Side-chain substitutions in a minibinder against Sphingobacterium tcrA

The target is the transcriptional regulatory protein tcrA from Sphingobacterium: MIEKSKKERKMFRIILVDDDKISSFLLEKMLEYLKMGNVFEKFLNGSEFLNWLDLQQDHDHSYLVFLDIMMPIMDGWEVMEGLKRHRLCKRVSVIMVSSSLSPSDRKMAMENGMVLEYLTKPVRLNELERLRTFLG

The starting design is a minibinder of 83 residues: NKSSAGLNPEEKEELKKQFDRLFSILKDNLIGQTKSEKIKEKIRKDMEELKKRQFEKIEAGEADAEEDFKKITDDALEKYFNL

Backbone model:
Amino acid sequence: MIEKSKKERKMFRIILVDDDKISSFLLEKMLEYLKMGNVFEKFLNGSEFLNWLDLQQDHDHSYLVFLDIMMPIMDGWEVMEGLKRHRLCKRVSVIMVSSSLSPSDRKMAMENGMVLEYLTKPVRLNELERLRTFLG
Amino acid sequence: NKSSAGLNPEEKEELKKQFDRLFSILKDNLIGQTKSEKIKEKIRKDMEELKKRQFEKIEAGEADAEEDFKKITDDALEKYFNL
């Protein structure tokens, strides 16, 4: 809002989906530090995120979702399956966040067209800063 | 968010566990930003000392979980990301 350009992030909403509140808090502070935008909503599980997304309007906003893979109840892979079939799928871009160093997990994530990047924990500031190019 | 002034011993231990996790996550993140073993060791020592001081604050009834989490994180980012 206070930022200058009409182009900047006006339509773009940052969402965090992670069952660990401390991890979410740290990522939020890192985004603030880099001046990459304010987190619009945080969800502790994938089901709540998908239910919330069902209520959103089709044409108003684009969403950048930082999605933790390892979550109870509905993990990040299951959320991705739900997003794939969601009416807003073309409005959602995903940054996967994972403790896994597995090259096969990274490869599987990056095969999904909604996934812009796969970050391993601990998330590095330079990795986050490179994501700025996706925000415009 | 919990002030420690009214916490019983078990609640204080639970708050200490939350801060222990914060310091662990913060340490791992900061160490991951550098290849220097000297800087990694400084970060490890600094995080352990800050944790010890925070635990003393909790026992003394002087801790505020939300404010202290924010300040610890902000101070650490300012101190180490500008290195």

The site on the target combines a helical surface (I22, S23, F25, L26, K29, M30 and Y33) with the nearby loop residue D20 and a second stretch, where loop residues P122, V123 and R124 lead into helical L125. The binder faces it with helices 1 and 3. Every structure and outcome here is computed, and none has experimental confirmation. Each mutant carries one substitution and is compared with the incumbent, the best design up to that point.

Does predicted binding go up, go down or stay flat with F69V? It stays flat. F69, in binder helix 3, rests against target F25, and the smaller valine still reaches that ring, which seems to suffice in this background. The starting design remains the incumbent.

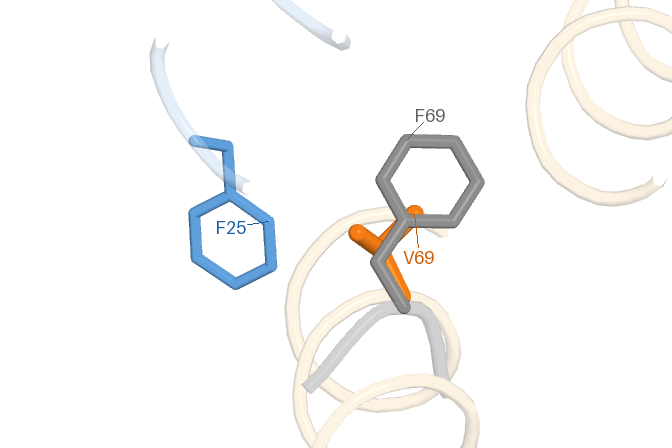
F69V beside target F25, with the old side chain gray, the new one orange and target residues blue. In every panel, a dashed line is a polar contact in that particular model; the text counts only contacts that most of the models share.

If the binder carried G32I, would its predicted binding get stronger? Yes, much stronger. Glycine, in helix 1, has no side chain and only grazes target P122 and R124. Isoleucine packs against both, and neighboring binder Q33 gains contact with target L125. The branched hydrocarbon probably fills vacant space along the target loop. G32I is carried forward.

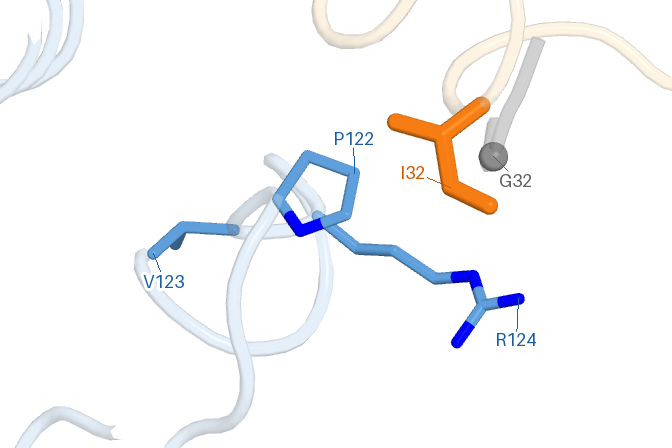
G32I with target P122, V123 and R124.

Does N29I give better predicted affinity than the incumbent has? Yes, better affinity. Old and new side chains both reach from helix 1 to target L26 and M30, but isoleucine plausibly suits these nonpolar partners better than an amide does. Packing also shifts elsewhere: binder L22 gains target F25 and L26, and binder I25 gains target L26. Meanwhile binder L77 loses target L26, and binder F81 loses target M30 and a backbone hydrogen bond to target Y33. N29I joins the incumbent.

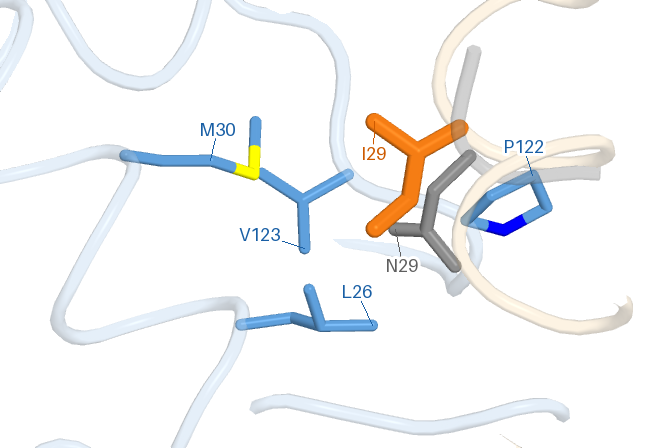
N29I with target L26, M30, P122 and V123.

Would D74L count as an affinity-maturing substitution? No, it erodes predicted affinity. D74, in helix 3, forms a salt bridge with target K29. Leucine can lie against the lysine but cannot pair with its charge, which likely accounts for the loss. D74 stays.

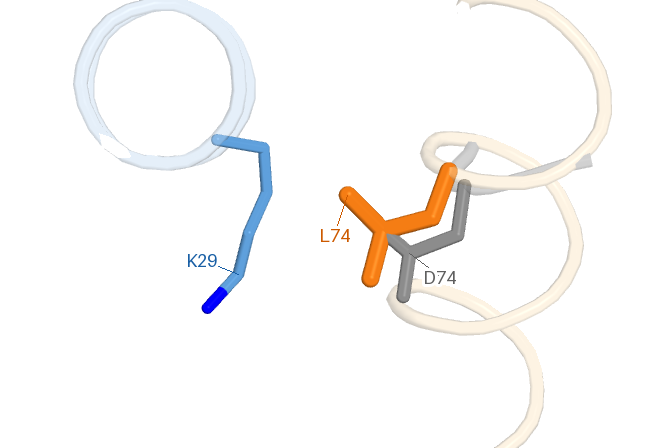
D74L with target K29.

Up, down or flat: where does F81L take modelled binding? Flat. Like phenylalanine, leucine at this helix 3 position contacts target Y33 and L125, and the mutant adds a backbone hydrogen bond to Y33. An aromatic ring appears dispensable here, but without a clear gain the incumbent keeps F81.

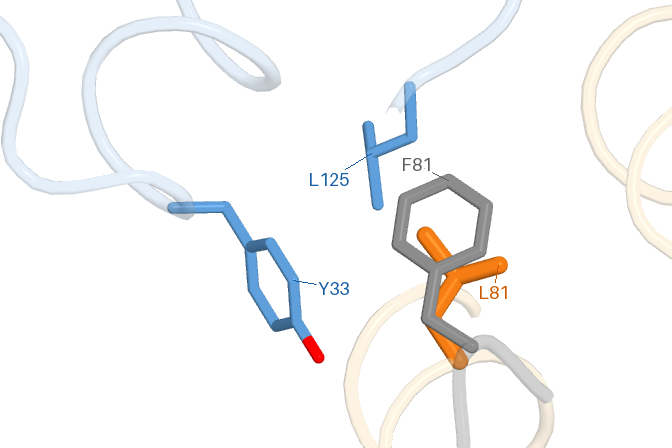
F81L with target Y33 and L125.

Would F81W be expected to strengthen binding? No, it is predicted to weaken it greatly. Tryptophan retains target Y33 and L125 and also reaches target M30, so the contacts alone do not explain the drop. Since leucine is tolerated, one possibility is that the larger indole fits awkwardly. F81 stays.

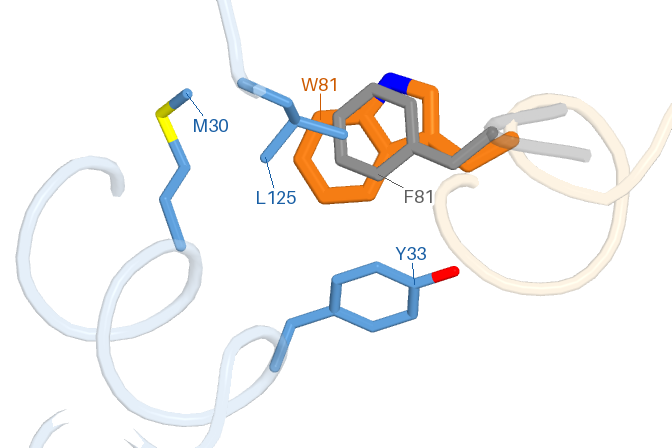
F81W with target M30, Y33 and L125.

Does F69V improve predicted affinity now that the incumbent carries G32I and N29I? No, affinity is poorer. In this background binder F69 touches target I22 as well as F25, and valine reaches only F25. Binder L22 also loses target F25, although binder N82 gains a hydrogen bond to target Y33. The same substitution was neutral earlier, perhaps because the ring then covered less of the target. F69 is retained.

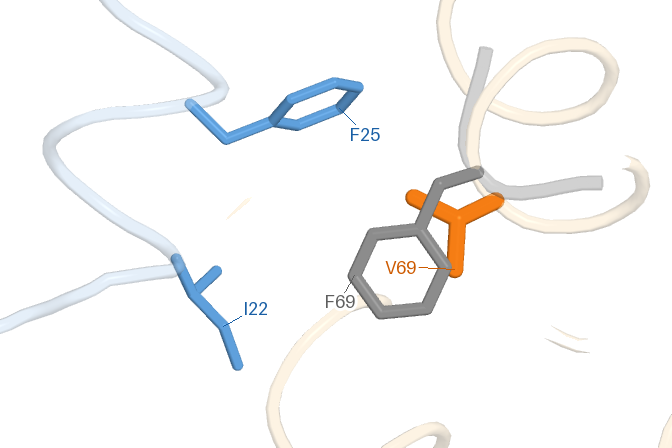
F69V with target I22 and F25.

Is D28T predicted to mature affinity? No, it erodes it sharply. Threonine, like aspartate, sits against target P122 from helix 1. However, binder Q33 loses its hydrogen bond to the backbone of target V123, while binder N82 gains one to target Y33. The cost may be indirect, through a poorer alignment of helix 1 with the loop. D28 stays.

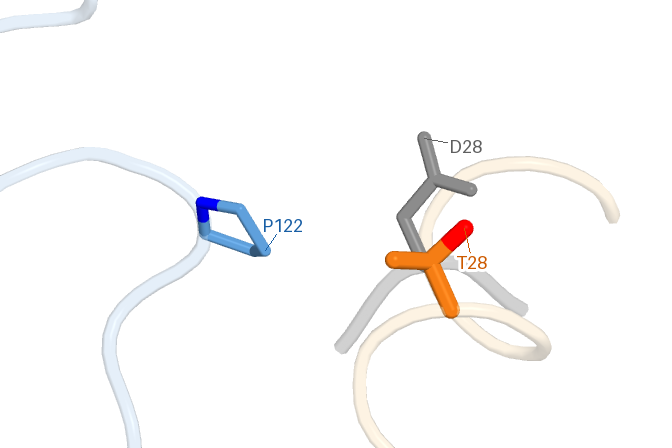
D28T with target P122.

With L22A, is computed binding up, down or flat? Flat. Binder L22, in helix 1, contacts target I22, F25 and L26, whereas alanine keeps only I22. New contacts may compensate: binder L26 and F69 both meet target L26, and binder F81 gains a backbone hydrogen bond to target Y33. The incumbent is unchanged.

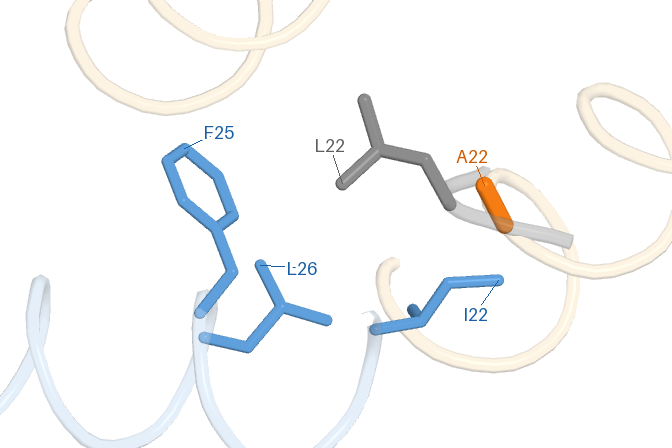
L22A with target I22, F25 and L26.

If the binder carried Q33G, would modelled binding strengthen? No, it would weaken. From helix 1, Q33 hydrogen-bonds to the backbone of target V123 and L125 and lies against target R124 and L125. Glycine makes no lasting contact, and binder I32 loses its backbone hydrogen bond to target R124 too. The glutamine seems to fasten this part of the helix to the target, and it is kept.

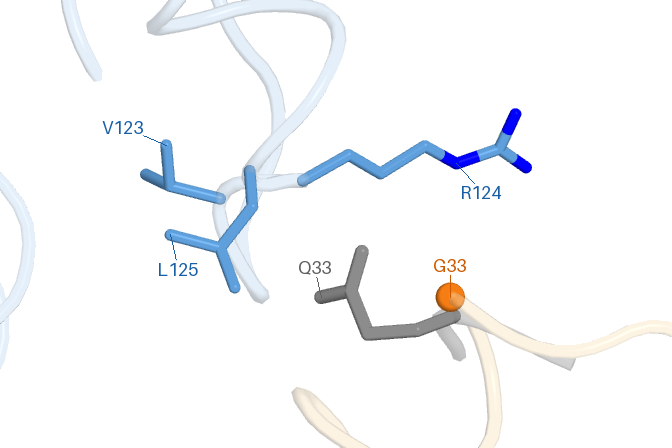
Q33G with target V123, R124 and L125.

Does R21F beat the incumbent in predicted affinity? No, it is far poorer. R21, in helix 1, makes a salt bridge with target D20 and leans on target I22. The mutant cannot be placed reliably on the target, so its contacts are unknown. A reasonable inference is that a nonpolar ring is a poor partner for the aspartate. R21 stays.

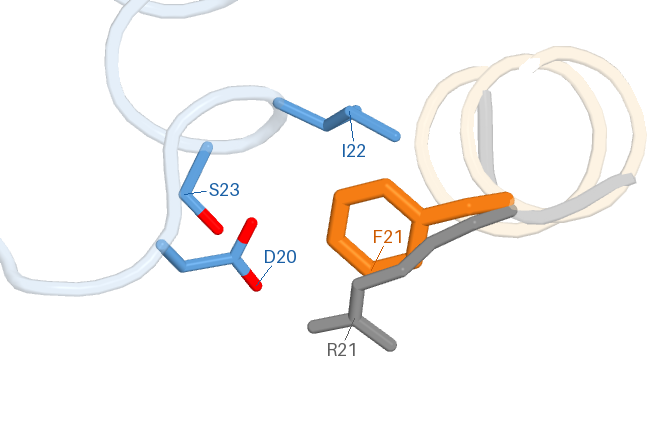
R21F laid onto the incumbent's pose, with target D20, I22 and S23.

Would L77D be an affinity-maturing change? No, predicted affinity falls steeply. L77, in helix 3, packs against target K29 and Y33. Aspartate might in principle pair with the lysine, but no dependable bound arrangement emerges. Burying a short, charged side chain where hydrocarbon used to lie is probably too costly. The substitution is dropped.

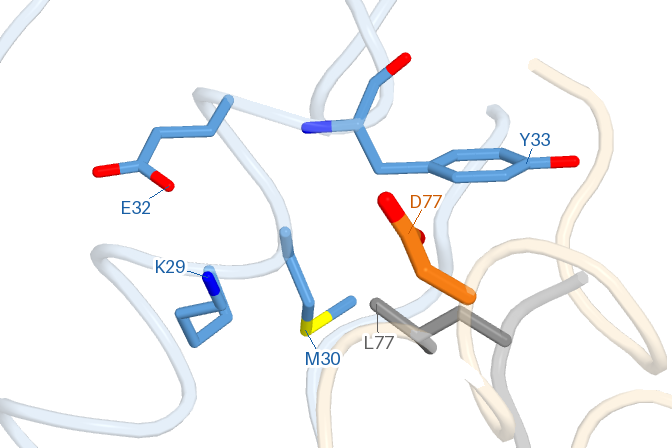
L77D laid onto the incumbent's pose, with target K29, M30, E32 and Y33.

Does D28L move predicted binding up or down, or leave it flat? Down, by a large margin. Leucine hardly reaches target P122, where aspartate rests, and binder Q33 loses its hydrogen bonds to the backbone of both target V123 and L125. Both replacements at position 28 thus disturb Q33, suggesting that aspartate supports the local geometry, although the contacts do not show how. D28 is kept.

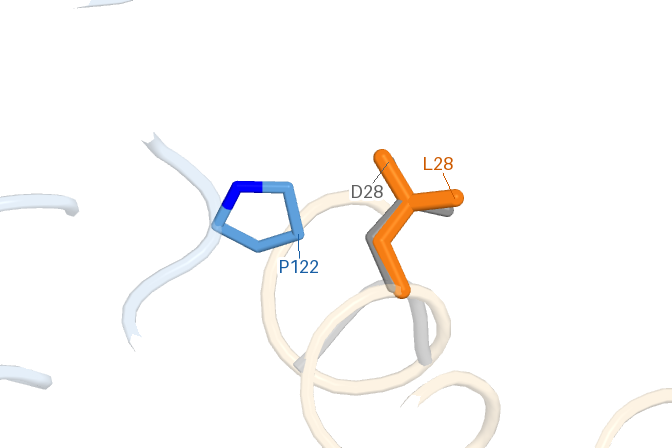
D28L with target P122.

Would a binder carrying I25M be expected to bind more strongly? Yes, it would. Methionine preserves this helix 1 position's contacts with target I22 and L26 and adds target S23. Its longer, flexible chain presumably follows the target helix more closely than branched isoleucine can. I25M is carried forward.

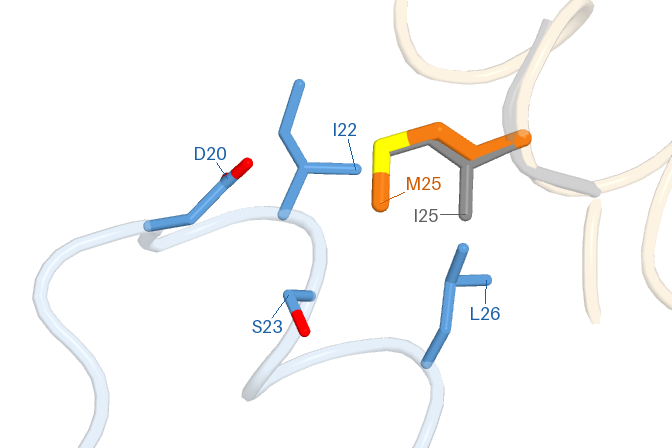
I25M with target D20, I22, S23 and L26.

Does L77F give better computed affinity than the incumbent has? Yes, better affinity. Phenylalanine holds on to target K29 and Y33 and extends to target M30. Together with the aspartate result, this suggests that position 77 faces a nonpolar patch with room for a ring. L77F joins the incumbent.

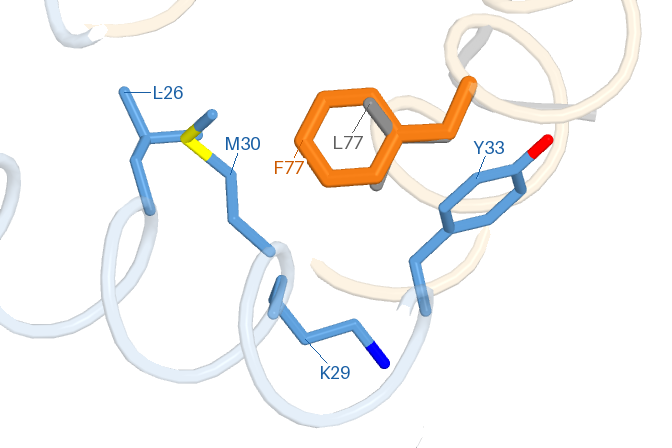
L77F with target L26, K29, M30 and Y33.

Is I32E expected to mature affinity? No, it erodes predicted affinity severely. Glutamate forms a salt bridge with target R124, but the packing against target P122 and the backbone hydrogen bond to R124 disappear. Binder Q33 loses its hydrogen bond to target V123 and its contact with R124, while binder L22 trades target F25 for I22. The charge pair apparently cannot replace a close nonpolar fit along the loop. I32 stays.

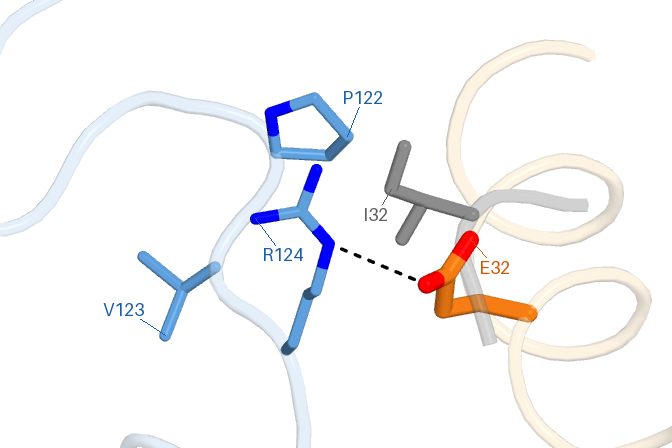
I32E with target P122, V123 and R124.

Up, down or flat: how does R21H affect predicted binding? Flat. Histidine replaces the salt bridge to target D20 with a hydrogen bond and packs against target D20 and I22, while binder L22 regains target I22. Set beside the phenylalanine mutant, this suggests that a polar partner for D20 matters more than a full charge. The incumbent keeps R21.

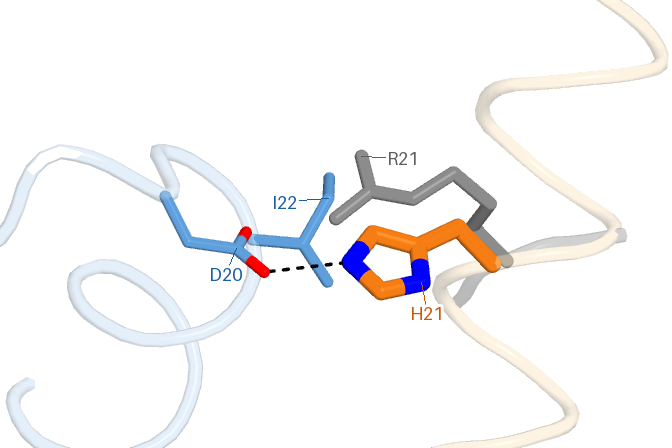
R21H with target D20 and I22.

The best design overall carries I25M, N29I, G32I and L77F. Its interface is modelled with confidence, and it is predicted to bind far better than the starting design: NKSSAGLNPEEKEELKKQFDRLFSMLKDILIIQTKSEKIKEKIRKDMEELKKRQFEKIEAGEADAEEDFKKITDDAFEKYFNL

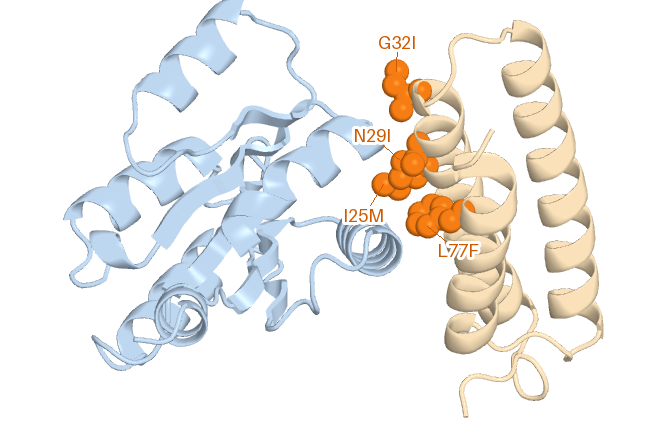
The final complex, with the target pale blue, the binder pale orange and the side chains that differ from the start as orange spheres.

Against this target, the predictions favor well-fitted nonpolar side chains. On binder helix 1, these are methionine at 25 for target I22, S23 and L26, isoleucine at 29 for target L26 and M30, and isoleucine at 32 for target P122 and R124. On helix 3, they are phenylalanine at 69 for target I22 and F25, phenylalanine at 77 for target K29, M30 and Y33, and phenylalanine or leucine at 81 for target Y33 and L125. Binder position 22 tolerates alanine.

Around this packing, the predictions favor binder Q33 for the backbone of target V123 and L125, binder D28 beside target P122, binder D74 opposite target K29, and arginine or histidine at binder position 21 for target D20. They argue against removing those polar partners, putting acidic residues at binder positions 32 or 77 even with a positive charge nearby, shrinking 69 to valine once its ring reaches target I22, and enlarging 81 to tryptophan.